This example follows a nanobody, the single-domain antibody fragment also called a VHH, as its sequence is changed against succinate dehydrogenase assembly factor 2 from the bacterium Teredinibacter turnerae. Proteins of this family help attach the FAD cofactor to succinate dehydrogenase. The structures described here, and every gain or loss in binding, are a computational model's predictions; none of them has been observed in an experiment.

Target sequence: MDINRLRWASRRGMLELDLVLLPFLENHFHSLNAEDQRFFETLLECEDQDLFNWFLRKNLPDDENLRRIVTIILSHTGLQDGR

Starting nanobody sequence: QVQLVESGGGSVQPGGSLRLSCVVSGYTSHIKQTGWFRQVPGKGLEWVSGIITRDGTTYYADSVKGRFTISQDNAKNTVYLQMNSLKPEDTAMYYCAARRRDPYTGRLKDYWGKGTQVTVSS

Co-folded model of the target and the binder:
């Protein structure tokens, strides 16, 4: 897994998404097992509209693997913080 | 079905300037972002700079901030890297890369050029 390619792919040019994806990549990606790292890579192939819907509107993806990695990312962001 | 061709590499003295070009051809619709990477032989790829096609938002690695400028001319399907104040450590093969949305699957796919050599030496 090439971290420099992941950094490039995580920079969506949309502040809301950059504030979710970049901190997760830098602080938590390395702690994922190999399978979840592959799910993160697959997540970065998705369109910004889908990512926005999943992270900001909390409408989880139907796909089991994407749902798993989205849930992990949300557990590390302030979007779940404070209840 | 997307091809990227880099040009503008060459040899320059320290403190000099070069401008790299990346021409994107084939299916150029739905390109989300373009970026520059570099590689020194025996080392991994280093991300250098990126630009978001739709709005022109730019990103830079700390090692090149203030010296390099990425820009685009979407009418020509071309992305540029202006490199000023070049240092010997900037010597590398420079690659252009693009991420394009597949209109059938909605997934982004990466495409790479073959690279252009930049050499900074006395």
């Amino acid at each position: 897994m090439d971290i420099n390619r992941l950094r490039w792919a995580s920079r969506r040019g949309m502040l809301e998404l950059d504030l979710v994806l970049l901190p997760f990549l830098e602080n938590h990606f390395h702690s994922l097992n190999a399978e979840d790292q592959r799910f993160f890579e697959t997540l970065l192939e998705c369109e910004d509209q889908d990512l926005f819907n999943w992270f900001l509107r909390k409408n989880l993806p139907d796909d089991e693997n994407l749902r798993r990695i989205v849930t992990i990312i949300l557990s590390h962001t302030g979007l779940q913080d404070g209840r | 079905q997307v091809q990227l061709v880099e040009s503008g590499g060459g040899s320059v003295q320290p403190g000099g300037s070069l401008r790299l070009s990346c021409v994107v051809s084939g299916y150029t619709s739905h390109i989300k972002q373009t970026g520059w990477f570099r590689q020194v032989p025996g080392k991994g790829l280093e991300w250098v700079s990126g630009i978001i096609t739709r709005d022109g938002t730019t990103y830079y690695a700390d090692s090149v901030k203030g010296r390099f400028t990425i820009s685009q001319d979407n009418a020509k399907n071309t992305v540029y890297l202006q490199m000023n104040s070049l240092k010997p450590e900037d010597t590398a093969m420079y690659y252009c890369a693009a991420r394009r949305r597949d209109p059938y699957t909605g997934r982004l796919k990466d495409y790479w050029g073959k690279g252009t050599q930049v050499t900074v030496s006395s």

Residues are numbered sequentially along each chain, so the nanobody numbers do not follow an antibody numbering scheme.

In the starting model, the nanobody sits on two neighboring parts of the target: the stretch from N4 to D18, and the segment from L44 to D48. Its first loop, CDR1, places K32 and Q33 near the target's W8, R11, R12 and D48. CDR2 contributes I52 and Y59 around target residues R11 to G13. CDR3 reaches the second segment: R101 forms a salt bridge with the target's E47, and L108 pairs backbone to backbone with E45. Framework residues F37, L45, W47 and W112 complete the contact around target residues N4, R5 and W8. The surface is thus mixed, with one exposed aromatic ring, several arginines and a cluster of acids.

The first variant combines G35Y in CDR1 with R101M in CDR3. G35 only grazes the target's W8, while R101 packs against E47 and pairs with its charge. The pair is expected to hurt badly, so the parent sequence stays as it is. The model finds no placement it trusts, leaving no new contacts to read. Methionine has no charge to offer E47, which probably contributes, though the bulky tyrosine arrives at the same time.

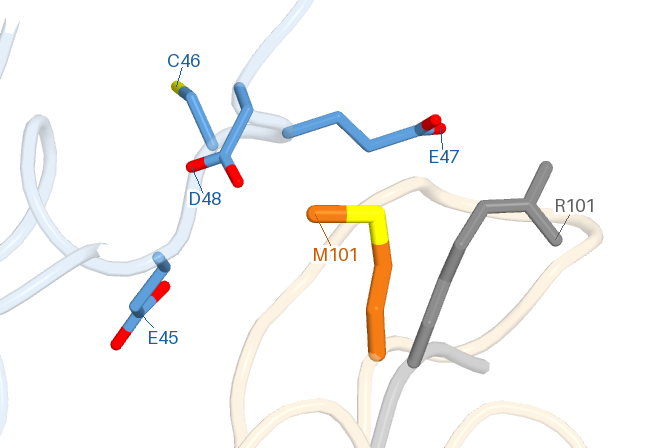
R101M near target residues E45, C46, E47 and D48, with the variant laid onto the earlier pose; the old side chain is gray, the new one orange and the target's residues blue. Only one of the repeated predictions is pictured each time, with dashes for its possible hydrogen bonds; the description keeps to bonds found in a majority of the models.

R101T and R107L come next, both in CDR3. R101 holds the E47 salt bridge, and R107 lies against the target's E45. The predicted effect is negative, and the parent sequence is kept. Again no reliable placement emerges. Both mutations remove a positive charge facing an acid, a likely reason for the loss, but the two cannot be separated.

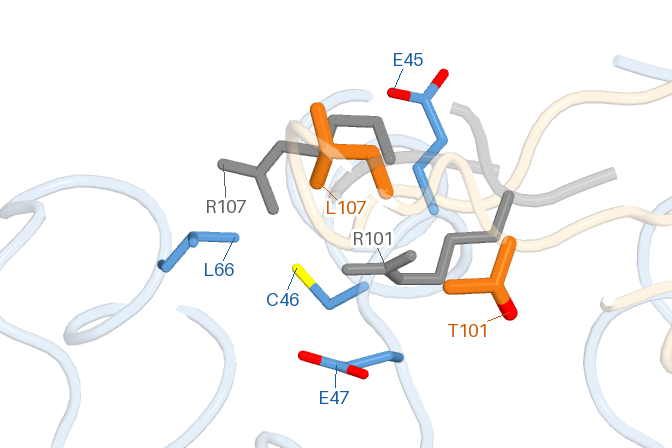
R101T and R107L, shown with target residues E45, C46, E47 and L66.

The next variant joins Q33K and T34G in CDR1 to R107K in CDR3. The side chain of Q33 hydrogen-bonds to the backbone of W8 and R11 and rests on the W8 ring; T34 lightly meets W8, and R107 packs on E45. This combination is expected to help, and it becomes the parent sequence. K33 preserves all of Q33's listed contacts, G34 still lightly meets W8, and K107 touches E45 only lightly. Nearby, K32 loses its salt bridge with D48, while L108 gains packing on C46 and D110 a hydrogen bond to W8. The gains may outweigh the loss, but no single mutation can claim the credit.

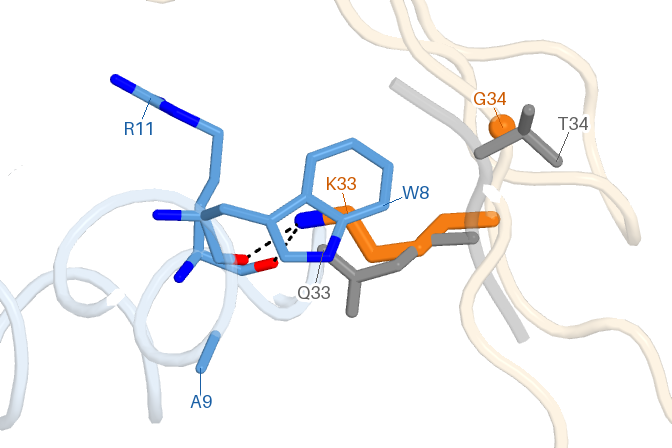
Q33K and T34G beside target residues W8, A9 and R11.

H30N in CDR1 and R100I in CDR3 are then tried on the new parent sequence. Neither H30 nor R100 has a steady contact with the target. The predicted effect is positive, and both mutations are carried forward. N30 and I100 make no steady contact either, and R99 even loses a hydrogen bond to the backbone of A9. The contacts do not explain the gain.

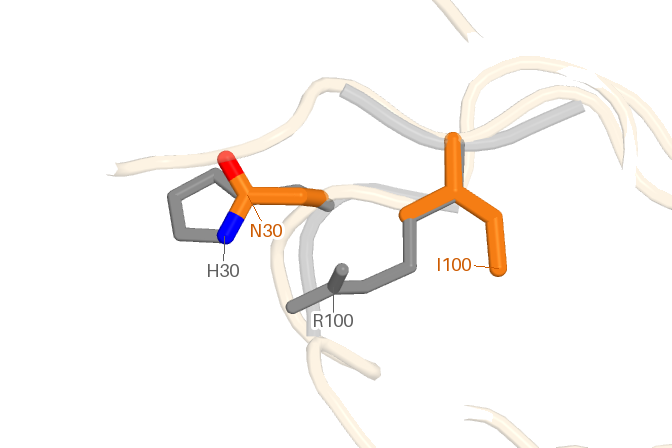
H30N and R100I, with no target residue close enough to be drawn.

G34T, I100R and K107R together restore the starting residues at three positions. In the parent sequence G34 grazes W8, I100 touches nothing steadily, and K107 packs on E45. The variant is expected to hurt, and the parent sequence stands. Yet R107 gains a salt bridge with E45, and R99 recovers its bond to the A9 backbone. A97, however, no longer packs on W8, which may offset these gains. More contacts with charged groups do not guarantee a better prediction.

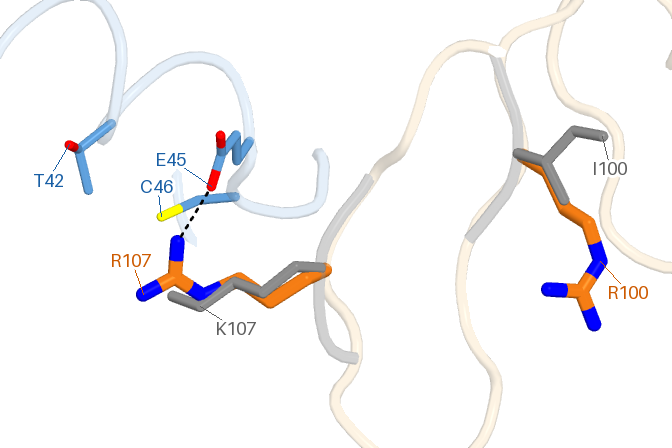
I100R and K107R, with target residues T42, E45 and C46.

A97F and L108I both fall in CDR3. A97 is a small residue against W8; L108 pairs with the E45 backbone and packs across E45, C46 and E47. The predicted effect is strongly negative, and the mutations are dropped. The whole pose shifts. F97 still packs on W8, but I108 loses the backbone pairing and merely grazes D48. Phenylalanine's much greater size may force the shift, although L108I could contribute as well.

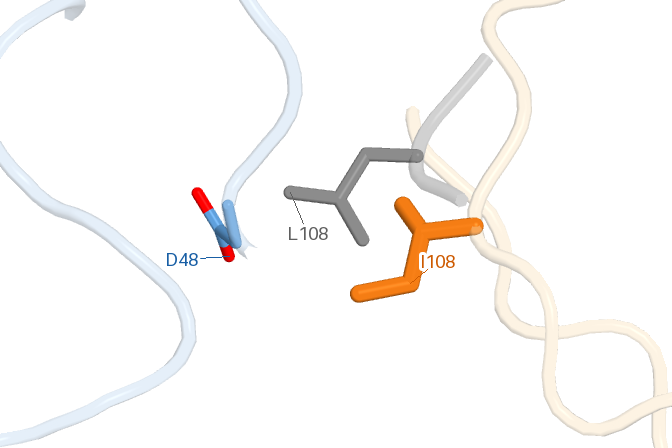
L108I near target residue D48, with the old binder laid onto the new pose.

The following variant carries G35N, A98G and L108S. G35 and A98 each make slight contact with W8, and L108 has the broad contacts just described. It too is expected to hurt badly, leaving the parent sequence unchanged. The pose moves again: N35 packs on W8, G98 loses contact, and S108 is left with a faint touch on E47. Serine is smaller and more polar than leucine, a plausible cause of the lost packing, but three mutations share the result.

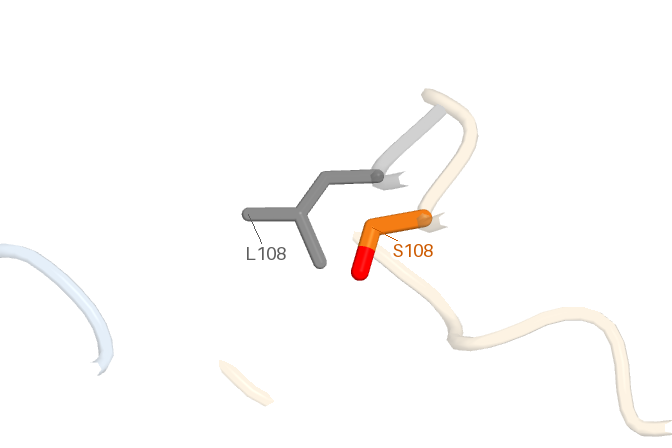
L108S with the old binder laid onto the new pose, where no target residue is close enough to be drawn.

R54N and Y59F both change CDR2. R54 brushes G13, and Y59 packs on R11. The variant is predicted to be worse, so neither mutation is kept. N54 loses its slight contact, whereas F59 packs on both R11 and G13. Since the packing at 59 is not reduced, the missing tyrosine hydroxyl may matter, but the contacts do not settle it.

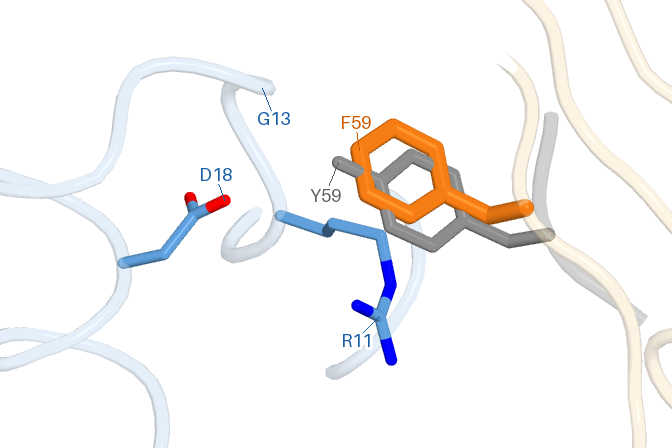
Y59F among target residues R11, G13 and D18.

G34R, I52L and L108H span all three loops. G34 lightly meets W8, I52 packs on G13, and L108 holds the E45 to E47 segment. The expected effect is a large loss, and the parent sequence remains. H108 keeps the backbone pairing with E45 and gains a hydrogen bond to R12, but gives up packing on C46 and E47; L52 only skims R12 and G13. Weaker packing is a reasonable suspect, shared between positions 52 and 108.

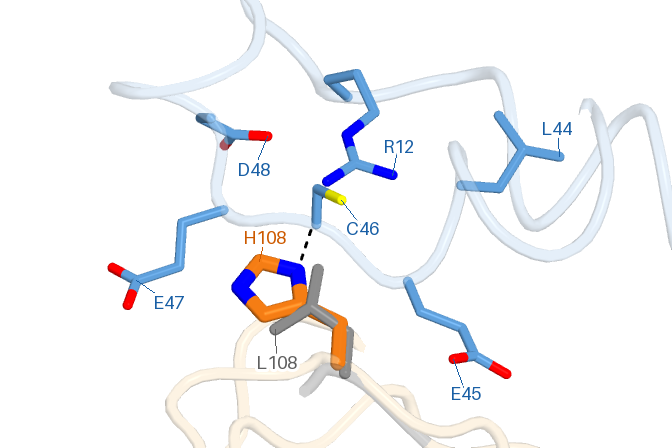
L108H surrounded by target residues R12, L44, E45, C46, E47 and D48.

Y59F returns, now alongside R101P. Y59 packs on R11, and R101 on E47, with its salt bridge. This pairing is expected to hurt badly and is not adopted. F59 keeps its packing on R11, but P101 has no steady contact at all. Losing the charge pair with E47 is the likelier cause, since proline cannot replace it.

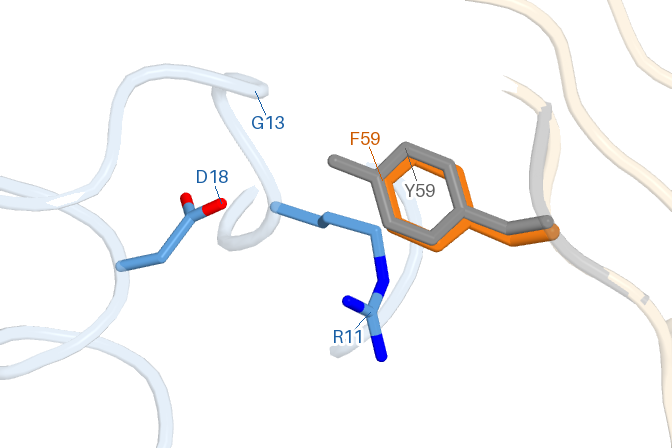
Y59F with target residues R11, G13 and D18.

I52Q, R101H and L108H are combined next. They replace a residue packed on G13, the partner of E47, and the leucine lying over E45, C46 and E47. The predicted effect is strongly negative, and the parent sequence holds. The model offers no dependable placement. Two greasy side chains become polar at once, which probably weakens the packing, while the change at 101 confounds the reading.

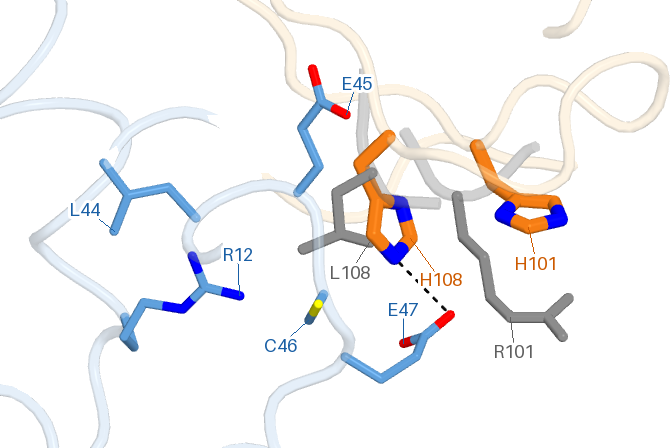
R101H and L108H facing target residues R12, L44, E45, C46 and E47.

G34N, D55N and K107R form the next variant. G34 skims W8, D55 has no steady contact, and K107 packs on E45. The result is predicted to be about level with the parent sequence, which is therefore retained. N34 behaves much like G34, N55 brushes G13, and R107 makes a salt bridge with E45. Lysine and arginine are both positively charged, which may be why position 107 accepts either here.

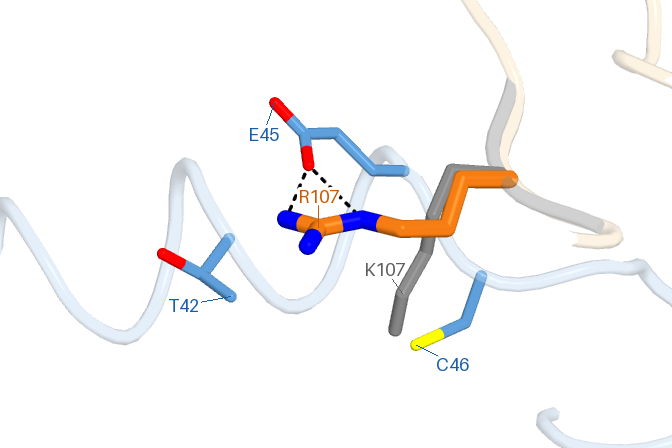
K107R near target residues T42, E45 and C46.

Y59L and R99H change one residue in CDR2 and one in CDR3. Y59 packs on R11. R99 packs on W8 and A9 and hydrogen-bonds to the backbone of L44, despite lying near the like-charged R12. Together the mutations are expected to hurt badly and are set aside. No trustworthy placement results. Histidine is shorter than arginine and may not span the same contacts, though the loss of Y59's aromatic ring may also count.

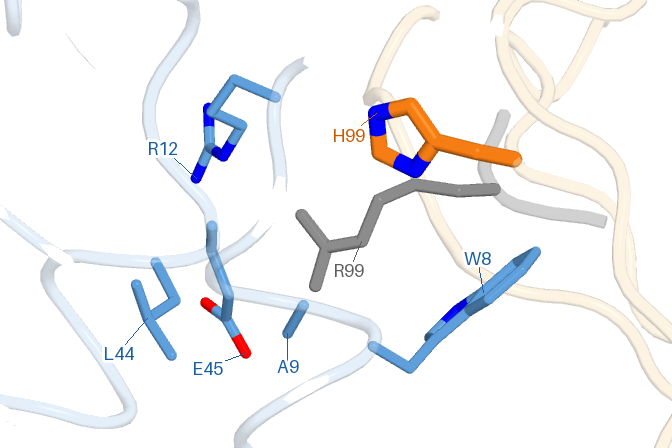
R99H laid onto the earlier pose, with target residues W8, A9, R12, L44 and E45.

G35L, Y59E and D110M follow. G35 lightly touches W8, Y59 packs on R11, and D110 hydrogen-bonds to W8. The variant is predicted to be much worse, and the parent sequence is kept. With no settled placement, the causes cannot be separated, but methionine's side chain is a poor substitute for aspartate's in hydrogen bonding.

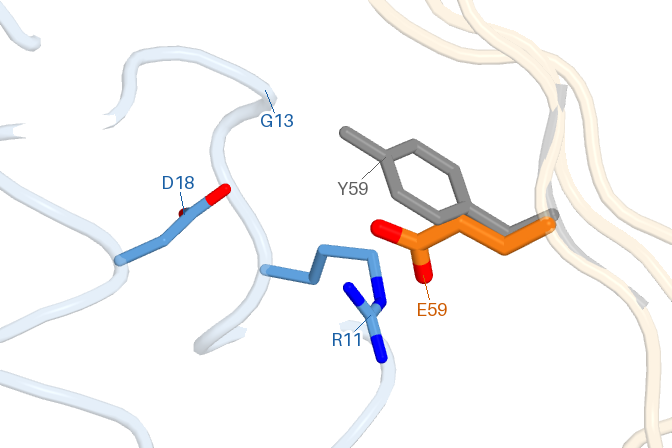
Y59E laid onto the earlier pose near target residues R11, G13 and D18.

D102V and Y104E lie in CDR3, where neither original residue has a steady contact with the target. The predicted effect is positive, and the pair joins the parent sequence. V102 and E104 remain without steady contacts. One acid is removed and another introduced, so the contacts leave the gain unexplained.

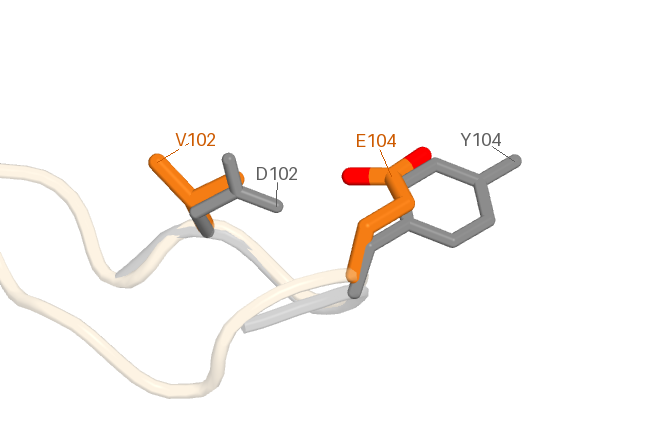
D102V and Y104E, with no target residue close enough to be drawn.

Y59L is now paired with R99G. Y59 packs on R11; R99 packs on A9 and bonds to the L44 backbone. A large loss is expected, and the parent sequence does not change. The model again reaches no confident arrangement. Glycine has no side chain with which to replace arginine's contacts, a probable part of the loss alongside the change at 59.

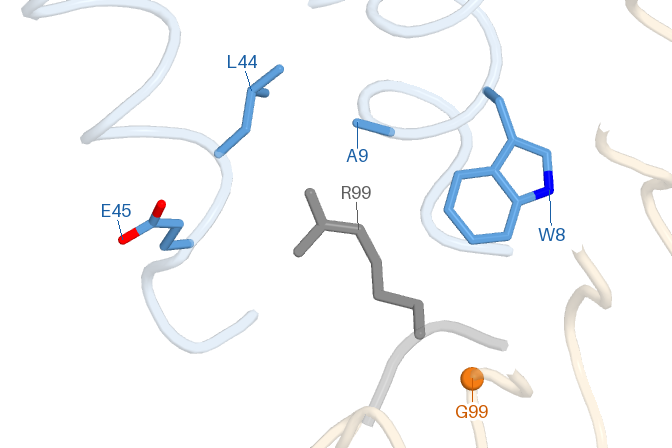
R99G with target residues W8, A9, L44 and E45.

K33I and R54N are tested together. K33 bonds to the backbone of W8 and R11 and packs on W8, while R54 makes slight contact with G13 and D48. The variant is expected to hurt badly and is rejected. No placement can be relied on. Isoleucine's side chain cannot hydrogen-bond, so the loss at 33 is a likely contributor.

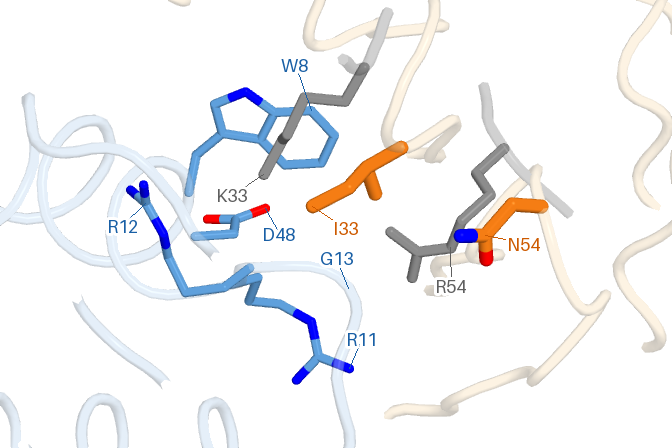
K33I and R54N among target residues W8, R11, R12, G13 and D48.

R101T comes back, this time with D110N. R101 holds E47, and D110 hydrogen-bonds to W8. The predicted effect is strongly negative, and neither mutation is carried forward. Once more the placement is uncertain. Threonine cannot supply the positive charge for E47; asparagine stays polar but loses aspartate's charge, so both sites may contribute.

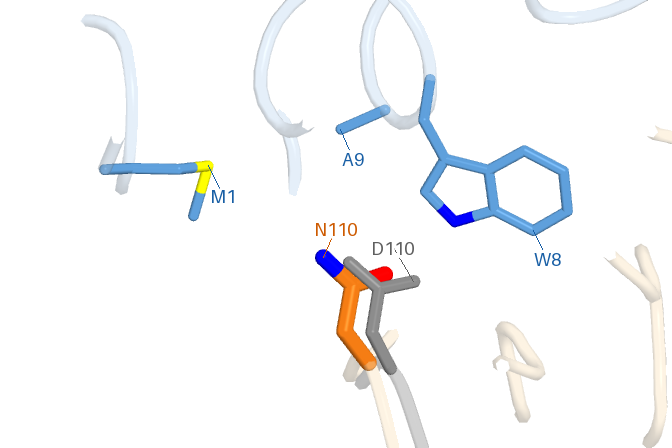
D110N near target residues M1, W8 and A9.

K33E, G34L and R99G are introduced together. K33 bonds to the W8 and R11 backbone, G34 grazes W8, and R99 reaches A9 and L44. The combination is expected to hurt badly, so the parent sequence survives. No convincing placement appears. K33E puts a negative charge where a positive one stood, and R99G removes a contacting side chain; either could be responsible.

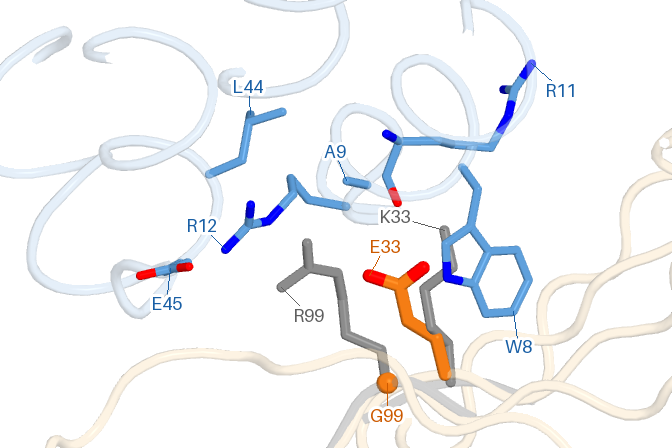
K33E and R99G laid onto the earlier pose with target residues W8, A9, R11, R12, L44 and E45.

The overall best design is therefore the parent sequence that includes D102V and Y104E. It carries H30N, Q33K, T34G, R100I, D102V, Y104E and R107K, and is predicted to be far better than the starting nanobody.

Final nanobody sequence: QVQLVESGGGSVQPGGSLRLSCVVSGYTSNIKKGGWFRQVPGKGLEWVSGIITRDGTTYYADSVKGRFTISQDNAKNTVYLQMNSLKPEDTAMYYCAARIRVPETGKLKDYWGKGTQVTVSS

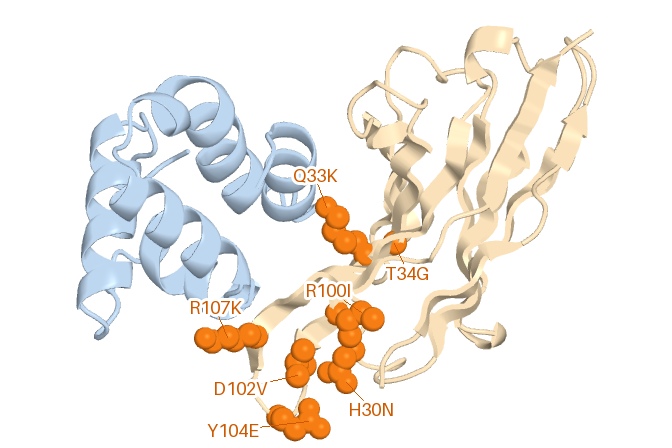
The whole final complex, with the target in pale blue, the binder in pale orange and the side chains that differ from the start as orange spheres.

Against this target, the predictions favor a binder that combines polar anchors with close packing. Around W8 and R11, position 33 needs a side chain that can hydrogen-bond to the target's backbone: lysine and glutamine both do so in the models, while isoleucine and glutamate appear only in losing combinations. A small alanine at 97 suits the space beside W8, and D110 is best left alone. R99 should keep its long, polar reach to L44; histidine and glycine there both accompany large predicted losses.

On the acidic segment, R101 is the clearest charge partner, facing E47. Methionine, threonine, proline and histidine all coincide with worse predictions. L108 should remain leucine, since isoleucine, serine and histidine each lose some of its packing or yield no clear pose. Position 107 appears to accept lysine or arginine opposite E45. In CDR2, the predictions favor keeping Y59 against R11 and I52 against G13.

These lessons keep some doubt, because every variant changed more than one residue. What to avoid is bulk beside W8, lost charge opposite E47 and polar replacements for L108. Positions 30, 100, 102 and 104 add a caution: they changed in variants predicted to improve, yet touch nothing steadily, so a contact map alone would not have singled them out.